Engineer: The target is a hydrogenase maturation protease from Halorhabdus.

Target sequence: MTLFDEDESDVAVVGVGNAIMGDDGVGGRVIRALQDRADELTDGVRLSDAGTTGMLALEAMSDCERAIVVDAISADGEPGSIYRYEFTDGSFDGQAPPISMHDVSFCEGLSAGRNAYELPAEILVIGVEPARIELSVELSETVAERVPEIVDLILRELDREPVDESVVRA

Starting minibinder: PRLESLSYSEEALEEAVRLMKEAKITDKEAYFIQSVVEEGLYYNDSDPDKLDEANIELVKELISIIKN

In silico complex, binder last:
């Protein structure tokens, strides 16, 4: 996978979910919101909207030091609730995320991907409790109101251990 | 930073939903259509503008198959 002379990515921010199924599209919407604020991102950040394709999500985070994944996760909470799960060394710290629309393929990909991809040592999953899953490109008002808050949370996470710019390592 | 995605523009997504609603595609059928379209995109290795046209054509074809 030899690519460019340009910046190499240290952190991947990956949105997953189905963009035509209402709140299941929140991951991609957060990625678009981050793209609109790209000048607030440090160098070495890659943004990716992987849709429902688990393999693309794994490729998007490959060779990065960290990944942040945004997904709609139903955990029987209040709609719009924001969840945080850490996946390190092949397991989630504390509790595994509850079932999401994509976690079967994603979880299988994490297990298989450890053999096929250079996965990040740290993967943070930000889940958002959906209010409505239906054929629509629109988020519910409840979830849409949380998007700016999720973006700010991600920007704060990205400020941890930044690399000044894409650097050539010795 | 660069955005890497499946090359769905917002306009293409809106058109896909419009076509599915017009054809009375159910939520389960919509998940199926989308998963097929996204899998096709992954293997086509296409660039954005042509992918939107191909996506919409595939959506129409799948709708036709579902509705006979």
């Amino acid at each position: 996978m030899t690519l460019f002379d340009e910046d190499e990515s240290d952190v991947a921010v990956v949105g997953v979910g189905n963009a035509i199924m209402g709140d299941d599209g929140v991951g991609g919407r957060v990625i678009r919101a981050l793209q609109d604020r790209a000048d607030e991102l440090t160098d070495g950040v890659r943004l990716s909207d992987a849709g429902t394709t688990g393999m693309l999500a794994l490729e998007a985070m490959s060779d990065c030091e960290r990944a942040i994944v945004v997904d709609a996760i139903s955990a029987d909470g209040e709609p719009g609730s924001i969840y945080r799960y850490e996946f390190t060394d092949g397991s989630f710290d504390g509790q595994a995320p509850p079932i999401s629309m994509h976690d079967v393929s994603f979880c299988e990909g994490l297990s298989a991907g450890r053999n096929a991809y250079e996965l990040p040592a740290e993967i943070l999953v930000i889940g958002v409790e959906p209010a409505r899953i239906e054929l629509s490109v629109e988020l519910s008002e409840t979830v849409a109101e949380r998007v700016p808050e999720i973006v700010d949370l991600i920007l704060r996470e990205l400020d941890r251990e930044p690399v000044d710019e894409s650097v050539v390592r010795a | 930073p660069r955005l890497e995605s499946l090359s769905y523009s917002e306009e293409a997504l809106e058109e896909a939903v419009r076509l599915m609603k017009e054809a009375k595609i159910t939520d389960k059928e919509a998940y199926f259509i989308q998963s097929v379209v996204e899998e096709g995109l992954y293997y086509n290795d296409s660039d954005p503008d042509k992918l939107d046209e191909a996506n919409i054509e595939l959506v129409k074809e799948l709708i036709s198959i579902i509705k006979n």

All structures and binding effects discussed here are computed predictions, not measurements.

The first mutation is E38D. Binder Glu38, in helix 2, rests on target Gly51 and hydrogen-bonds to the side chain and backbone of Thr52. What does shortening it do?

Analyst: The variant scores level with the baseline, which stays. Asp38 gives up Gly51 but keeps both bonds to Thr52, so a shorter acid apparently suffices.

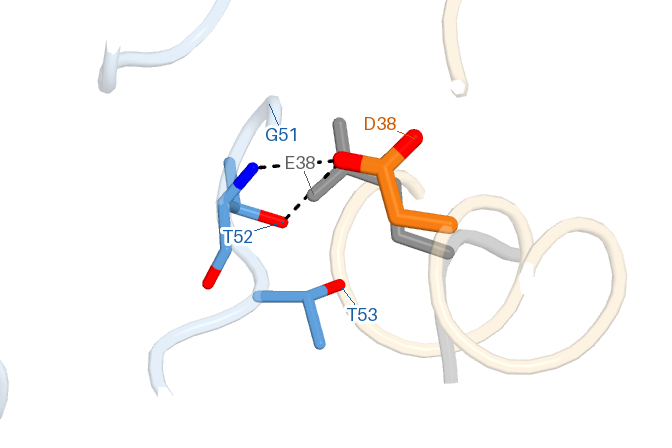
E38D near target Gly51, Thr52 and Thr53, with the old side chain gray, the new one orange and target residues blue. The close-ups each come from a single predicted structure, whose polar contacts are dashed; the text follows the consensus of the predictions, so the two can differ.

Engineer: What about Y43F? Binder Tyr43, also in helix 2, has no lasting target contact.

Analyst: No change is expected, and the baseline holds. Phe43 makes no lasting contact either, so the hydroxyl seems dispensable.

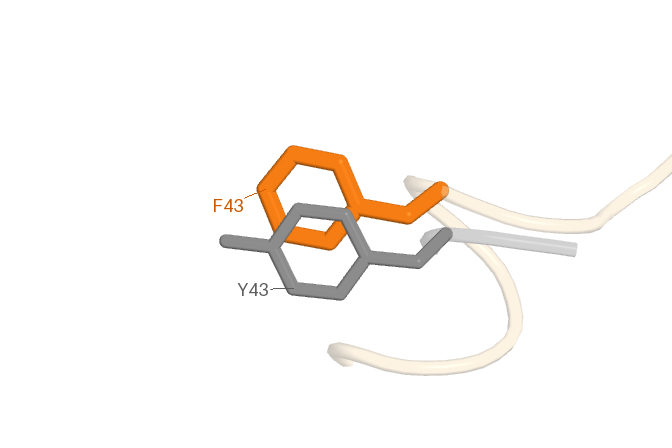
Y43F, with no target residue near enough to draw.

Engineer: And L3Y? Leu3, in the binder's N-terminal loop, lies against target Gln35 and Leu47.

Analyst: It ties by the score and is not kept. Tyr3 retains both contacts and adds target Ile31, but small losses elsewhere may offset that.

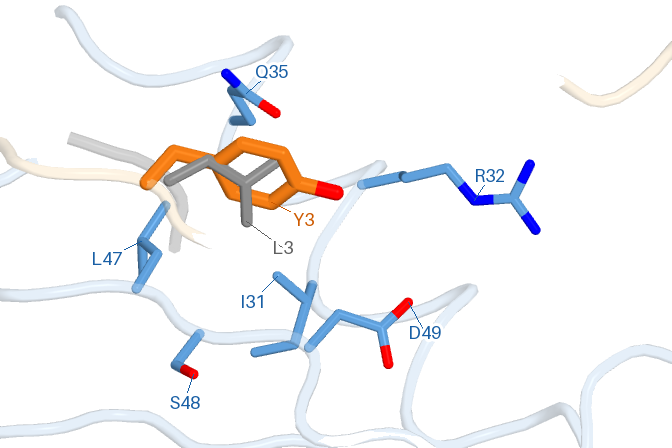
L3Y near target Ile31, Gln35 and Leu47.

Engineer: How does S35P fare? Binder Ser35, in helix 2, only grazes target Thr52.

Analyst: It is predicted to stabilize the complex and becomes the baseline. Pro35 packs against Thr52, and its nonpolar ring may fit there well enough to outweigh proline's usual cost in a helix. Contacts also rearrange: binder Ala30 gains target Leu135 and binder Ser5 bonds to the backbone of target Asp49, while binder Arg2 releases target Leu47.

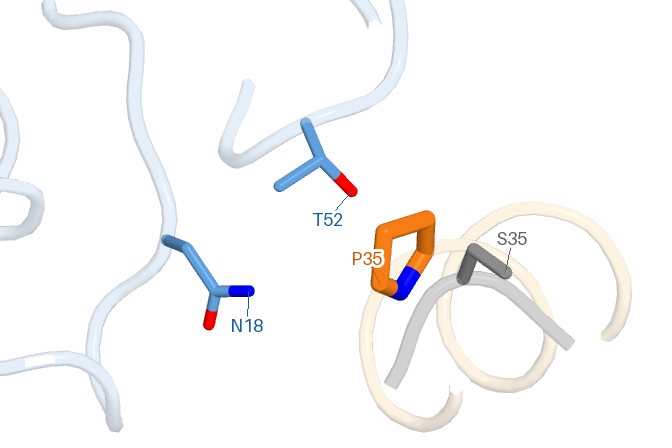
S35P near target Asn18 and Thr52.

Engineer: Then A30V, at the helix 2 alanine that now touches target Leu135?

Analyst: That scores far below the baseline and is dropped. Val30 touches target Ile20 and Met21 as well as Leu135, but the binder shifts and its Glu4 and Ser5 lose hydrogen bonds. The branched side chain is probably too bulky here, and it suits a helix less well than alanine.

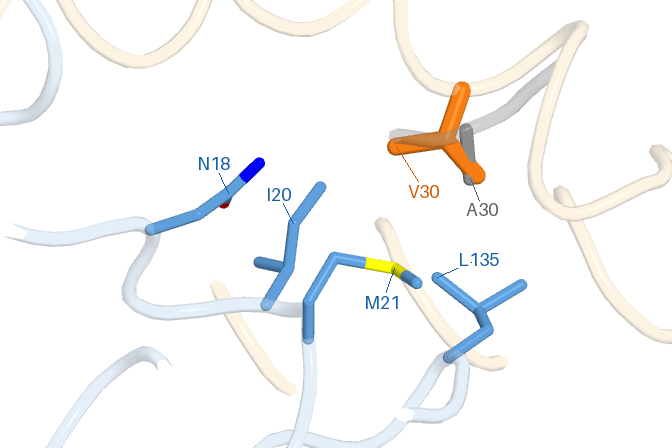
A30V near target Ile20, Met21 and Leu135.

Engineer: What of L3P with I25R? Both are binder loop residues, with Leu3 now just brushing target Leu56 and Ile25 brushing target Leu135.

Analyst: The pair is expected to hurt greatly and is discarded. No reliable binding arrangement emerges, so there are no new contacts to interpret, and neither mutation can be singled out.

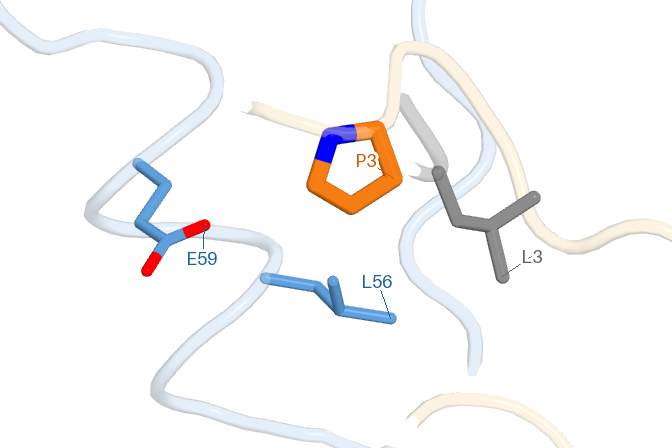
L3P near target Leu56 and Glu59.

Engineer: And L6Y with P35D? Binder Leu6 pairs its backbone with target Asp49 and packs against Ala50 and Leu56, while binder Pro35 sits on target Thr52.

Analyst: This variant is inferior by the score, so the baseline stands. Tyr6 keeps the leucine's contacts, and Asp35 hydrogen-bonds to Thr52. Losing the proline's packing could be the cost, but the tyrosine may also contribute.

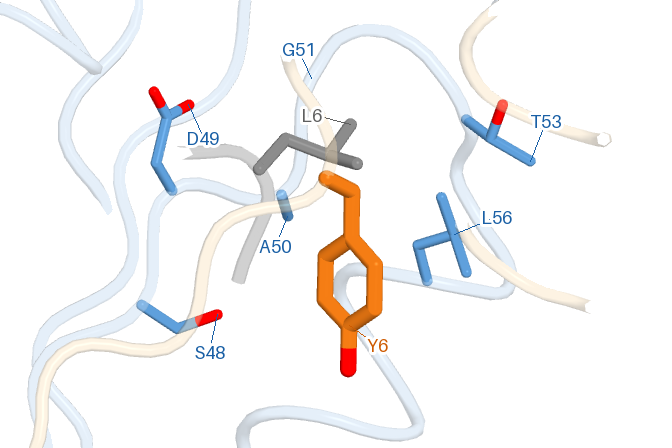
L6Y near target Asp49, Ala50 and Leu56.

Engineer: What does E39D do? Binder Glu39, in helix 2, makes only glancing contact with target Thr53.

Analyst: It scores above the baseline and is carried forward. Asp39 still only skims Thr53, so the contacts don't explain the gain.

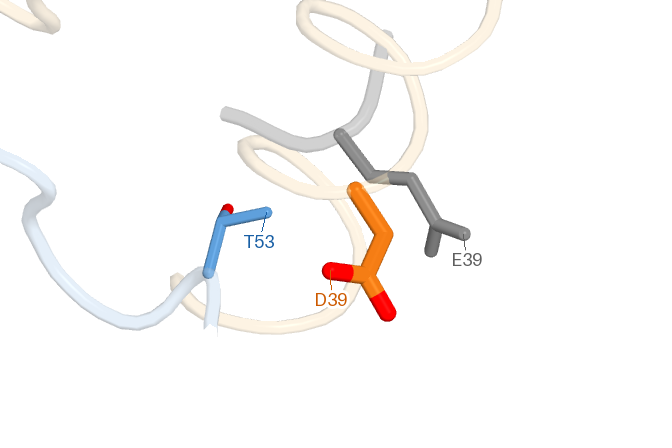
E39D near target Thr53.

Engineer: How about S7N with N55Q? Binder Ser7, in the N-terminal loop, hardly meets target Asp49, and binder Asn55 in helix 3 has no persistent target contact.

Analyst: Together they are expected to help, and both enter the baseline. Asn7 hydrogen-bonds to target Arg32 and Gln35, and the backbone of binder Leu6 also bonds to Arg32. Gln55 stays uninvolved. An amide can both donate and accept hydrogen bonds, making Asn7 a plausible contributor, though neither mutation is tested alone.

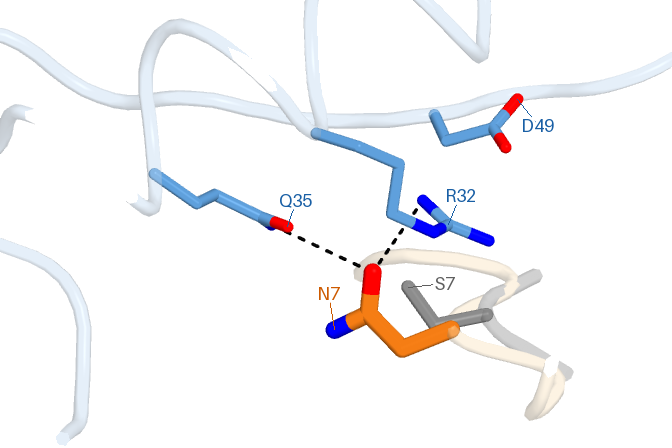
S7N near target Arg32, Gln35 and Asp49.

Engineer: What happens with E38Q, at the binder glutamate that bonds to target Thr52?

Analyst: It is predicted to destabilize the complex severely and is set aside. The binder moves, and Gln38 leaves Thr52 to bond with target Asp49 and the backbones of Gly17 and Ala19. Binder Leu6 loses its backbone pairing with Asp49. Since aspartate is tolerated, the Thr52 site seems to need a carboxylate, whose oxygens both accept hydrogen bonds.

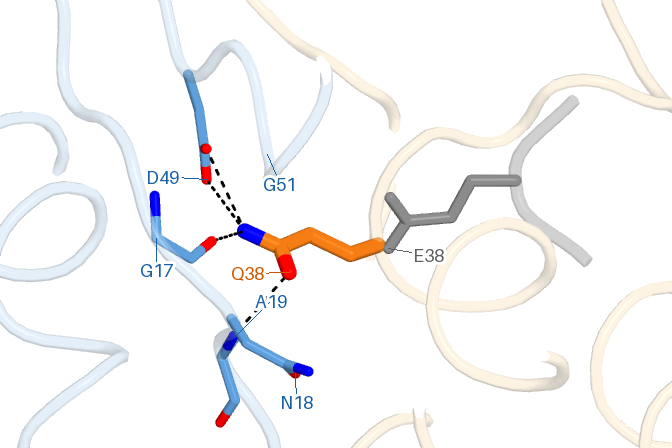
E38Q near target Gly17, Ala19 and Asp49, with the old binder laid onto the new pose.

Engineer: And A30P, replacing the binder alanine against target Leu135?

Analyst: By the score it is far inferior, and Ala30 stays. The prediction finds no dependable placement for the binder. Proline may distort helix 2 here, and together with valine it suggests a need for a small, helix-friendly residue.

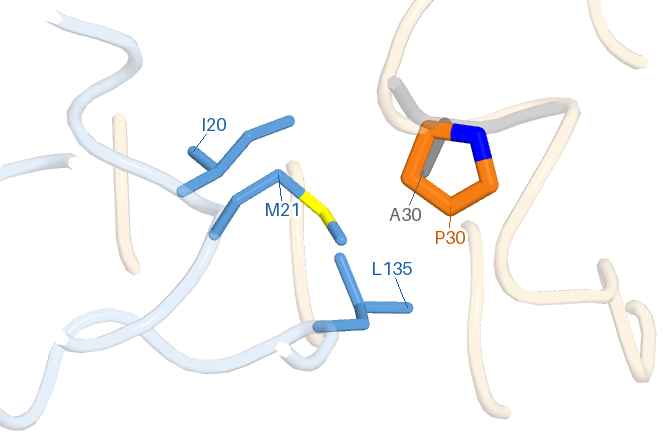
A30P near target Ile20, Met21 and Leu135.

Engineer: What about E4L? Glu4, in the binder's N-terminal loop, bonds through its backbone to target Ser48.

Analyst: The score is essentially unchanged, as is the baseline. Leu4 keeps that bond and adds packing on target Glu59. A backbone bond needs no particular side chain, which may explain the tolerance.

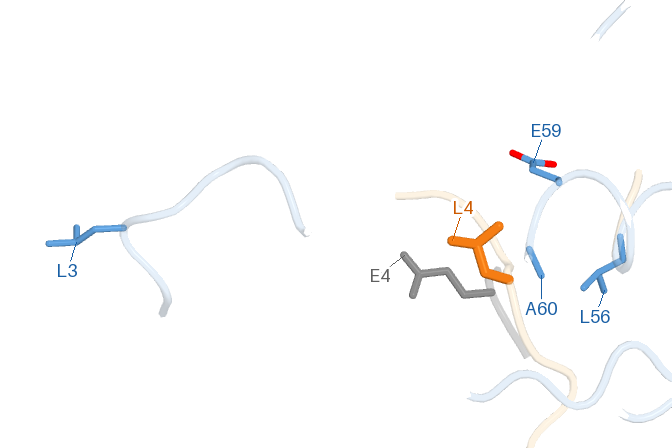
E4L near target Leu56 and Glu59.

Engineer: How does E38D fare on the present baseline, where binder Glu38 still holds target Thr52?

Analyst: Again it scores level and is not adopted. Asp38 keeps both Thr52 bonds, and binder Asp39 gains one to target Thr53, while the N-terminal loop loses bonds to target Arg32 and Gln35. Charge appears to matter more than length at this position.

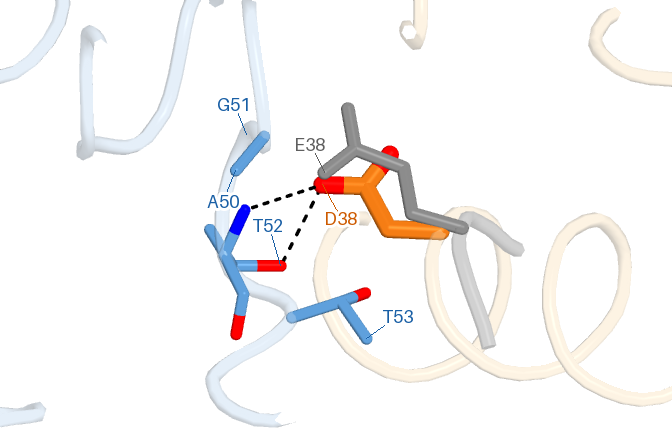
E38D near target Gly51, Thr52 and Thr53.

Engineer: And S5A with D27A? Binder Ser5 touches target Ser48 and bonds to the Asp49 backbone. Binder Asp27, in helix 2, touches target Glu134 and bonds to the Leu135 backbone.

Analyst: The combination scores below the baseline and is left behind. Both alanines only graze the target, and methyl groups cannot make those hydrogen bonds. Either loss, or both, could be responsible.

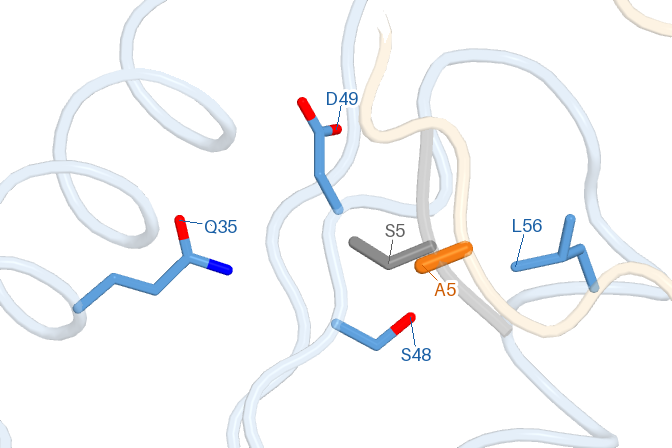
S5A near target Ser48, Asp49 and Leu56.

Engineer: What does Q34D do? Binder Gln34, in helix 2, nestles against target Asn18 and Ile20.

Analyst: It is expected to hurt a great deal, so Gln34 remains. Asp34 touches the same residues, while the binder's N-terminal loop loses contacts with target Arg32, Gln35 and Ser48. Placing a charge against nonpolar Ile20 may be costly, since it must shed water there.

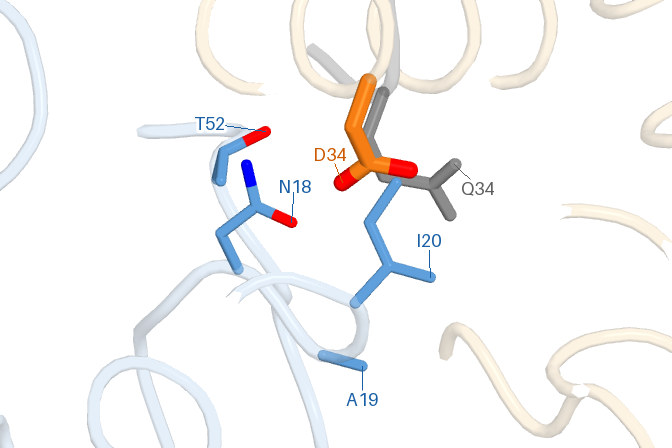
Q34D near target Asn18 and Ile20.

Engineer: How about N7Q? Binder Asn7 hydrogen-bonds to target Arg32 and Gln35.

Analyst: The predicted effect is neutral, and Asn7 is retained. Gln7 keeps the Gln35 bond and trades the Arg32 bond for packing on target Asp49. Either amide seems adequate.

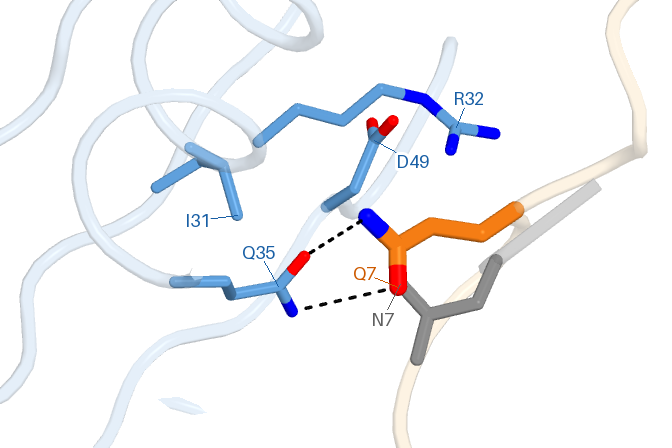
N7Q near target Arg32, Gln35 and Asp49.

Engineer: And E4H with L13F? Binder Glu4 has its backbone bond to target Ser48, and binder Leu13, in helix 1, rests on target Ala19.

Analyst: These are predicted to destabilize the complex and are not taken up. His4 bonds to target Glu6 in place of Ser48, and Phe13 reaches target Ile20 as well as Ala19. Binder Leu6 and Asn7 lose contacts, so a disturbed N-terminal loop may be the cause, but the two mutations cannot be separated.

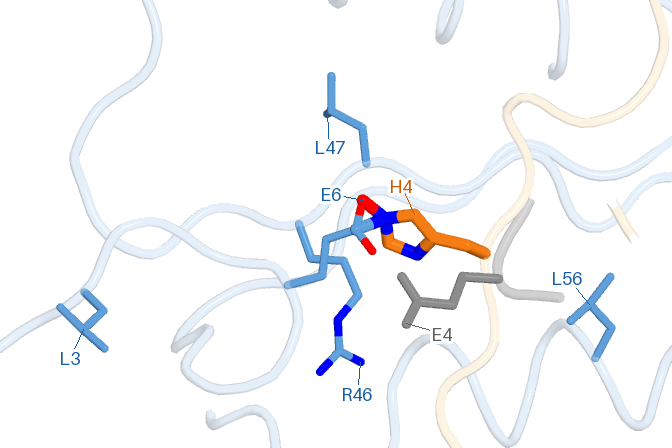
E4H near target Glu6, Arg46 and Leu47.

Engineer: Which design is best overall?

Analyst: The one carrying S7N, S35P, E39D and N55Q. It scores far above the start, with a confidently predicted interface.

Final sequence: PRLESLNYSEEALEEAVRLMKEAKITDKEAYFIQPVVEDGLYYNDSDPDKLDEAQIELVKELISIIKN

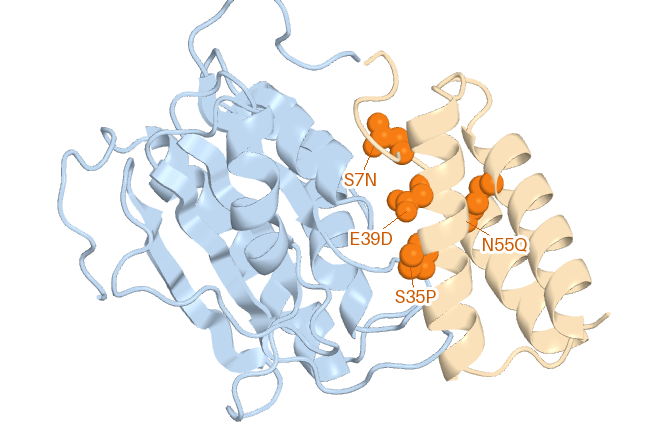
The final complex, with the target pale blue, the binder pale orange and side chains that differ from the start as orange spheres.

Engineer: What does this target want from a binder?

Analyst: In helix 2, the predictions favor an acid at position 38 for target Thr52, with Pro35 packed beside it. They also favor a small alanine at 30 against target Leu135, neutral glutamine at 34 against target Asn18 and Ile20, and aspartate at 39, for unclear reasons.

In the N-terminal loop, they favor backbone pairing with target Asp49 and accept either amide at 7, near target Gln35. Keeping the hydrogen-bonding side chains of binder Ser5 and Asp27 looks prudent, although they are only tested together.

Binder Val17 and Met20 cover target Ile20 and Leu135, and binder Tyr42 packs on target Met55 and Leu56 while bonding to Glu59. These modelled contacts are never tested by mutation.

The predictions argue most strongly against glutamine at 38, valine or proline at 30, aspartate at 34, and L3P combined with I25R. Extra contacts alone do not reliably raise the score, particularly when the binder shifts to make them.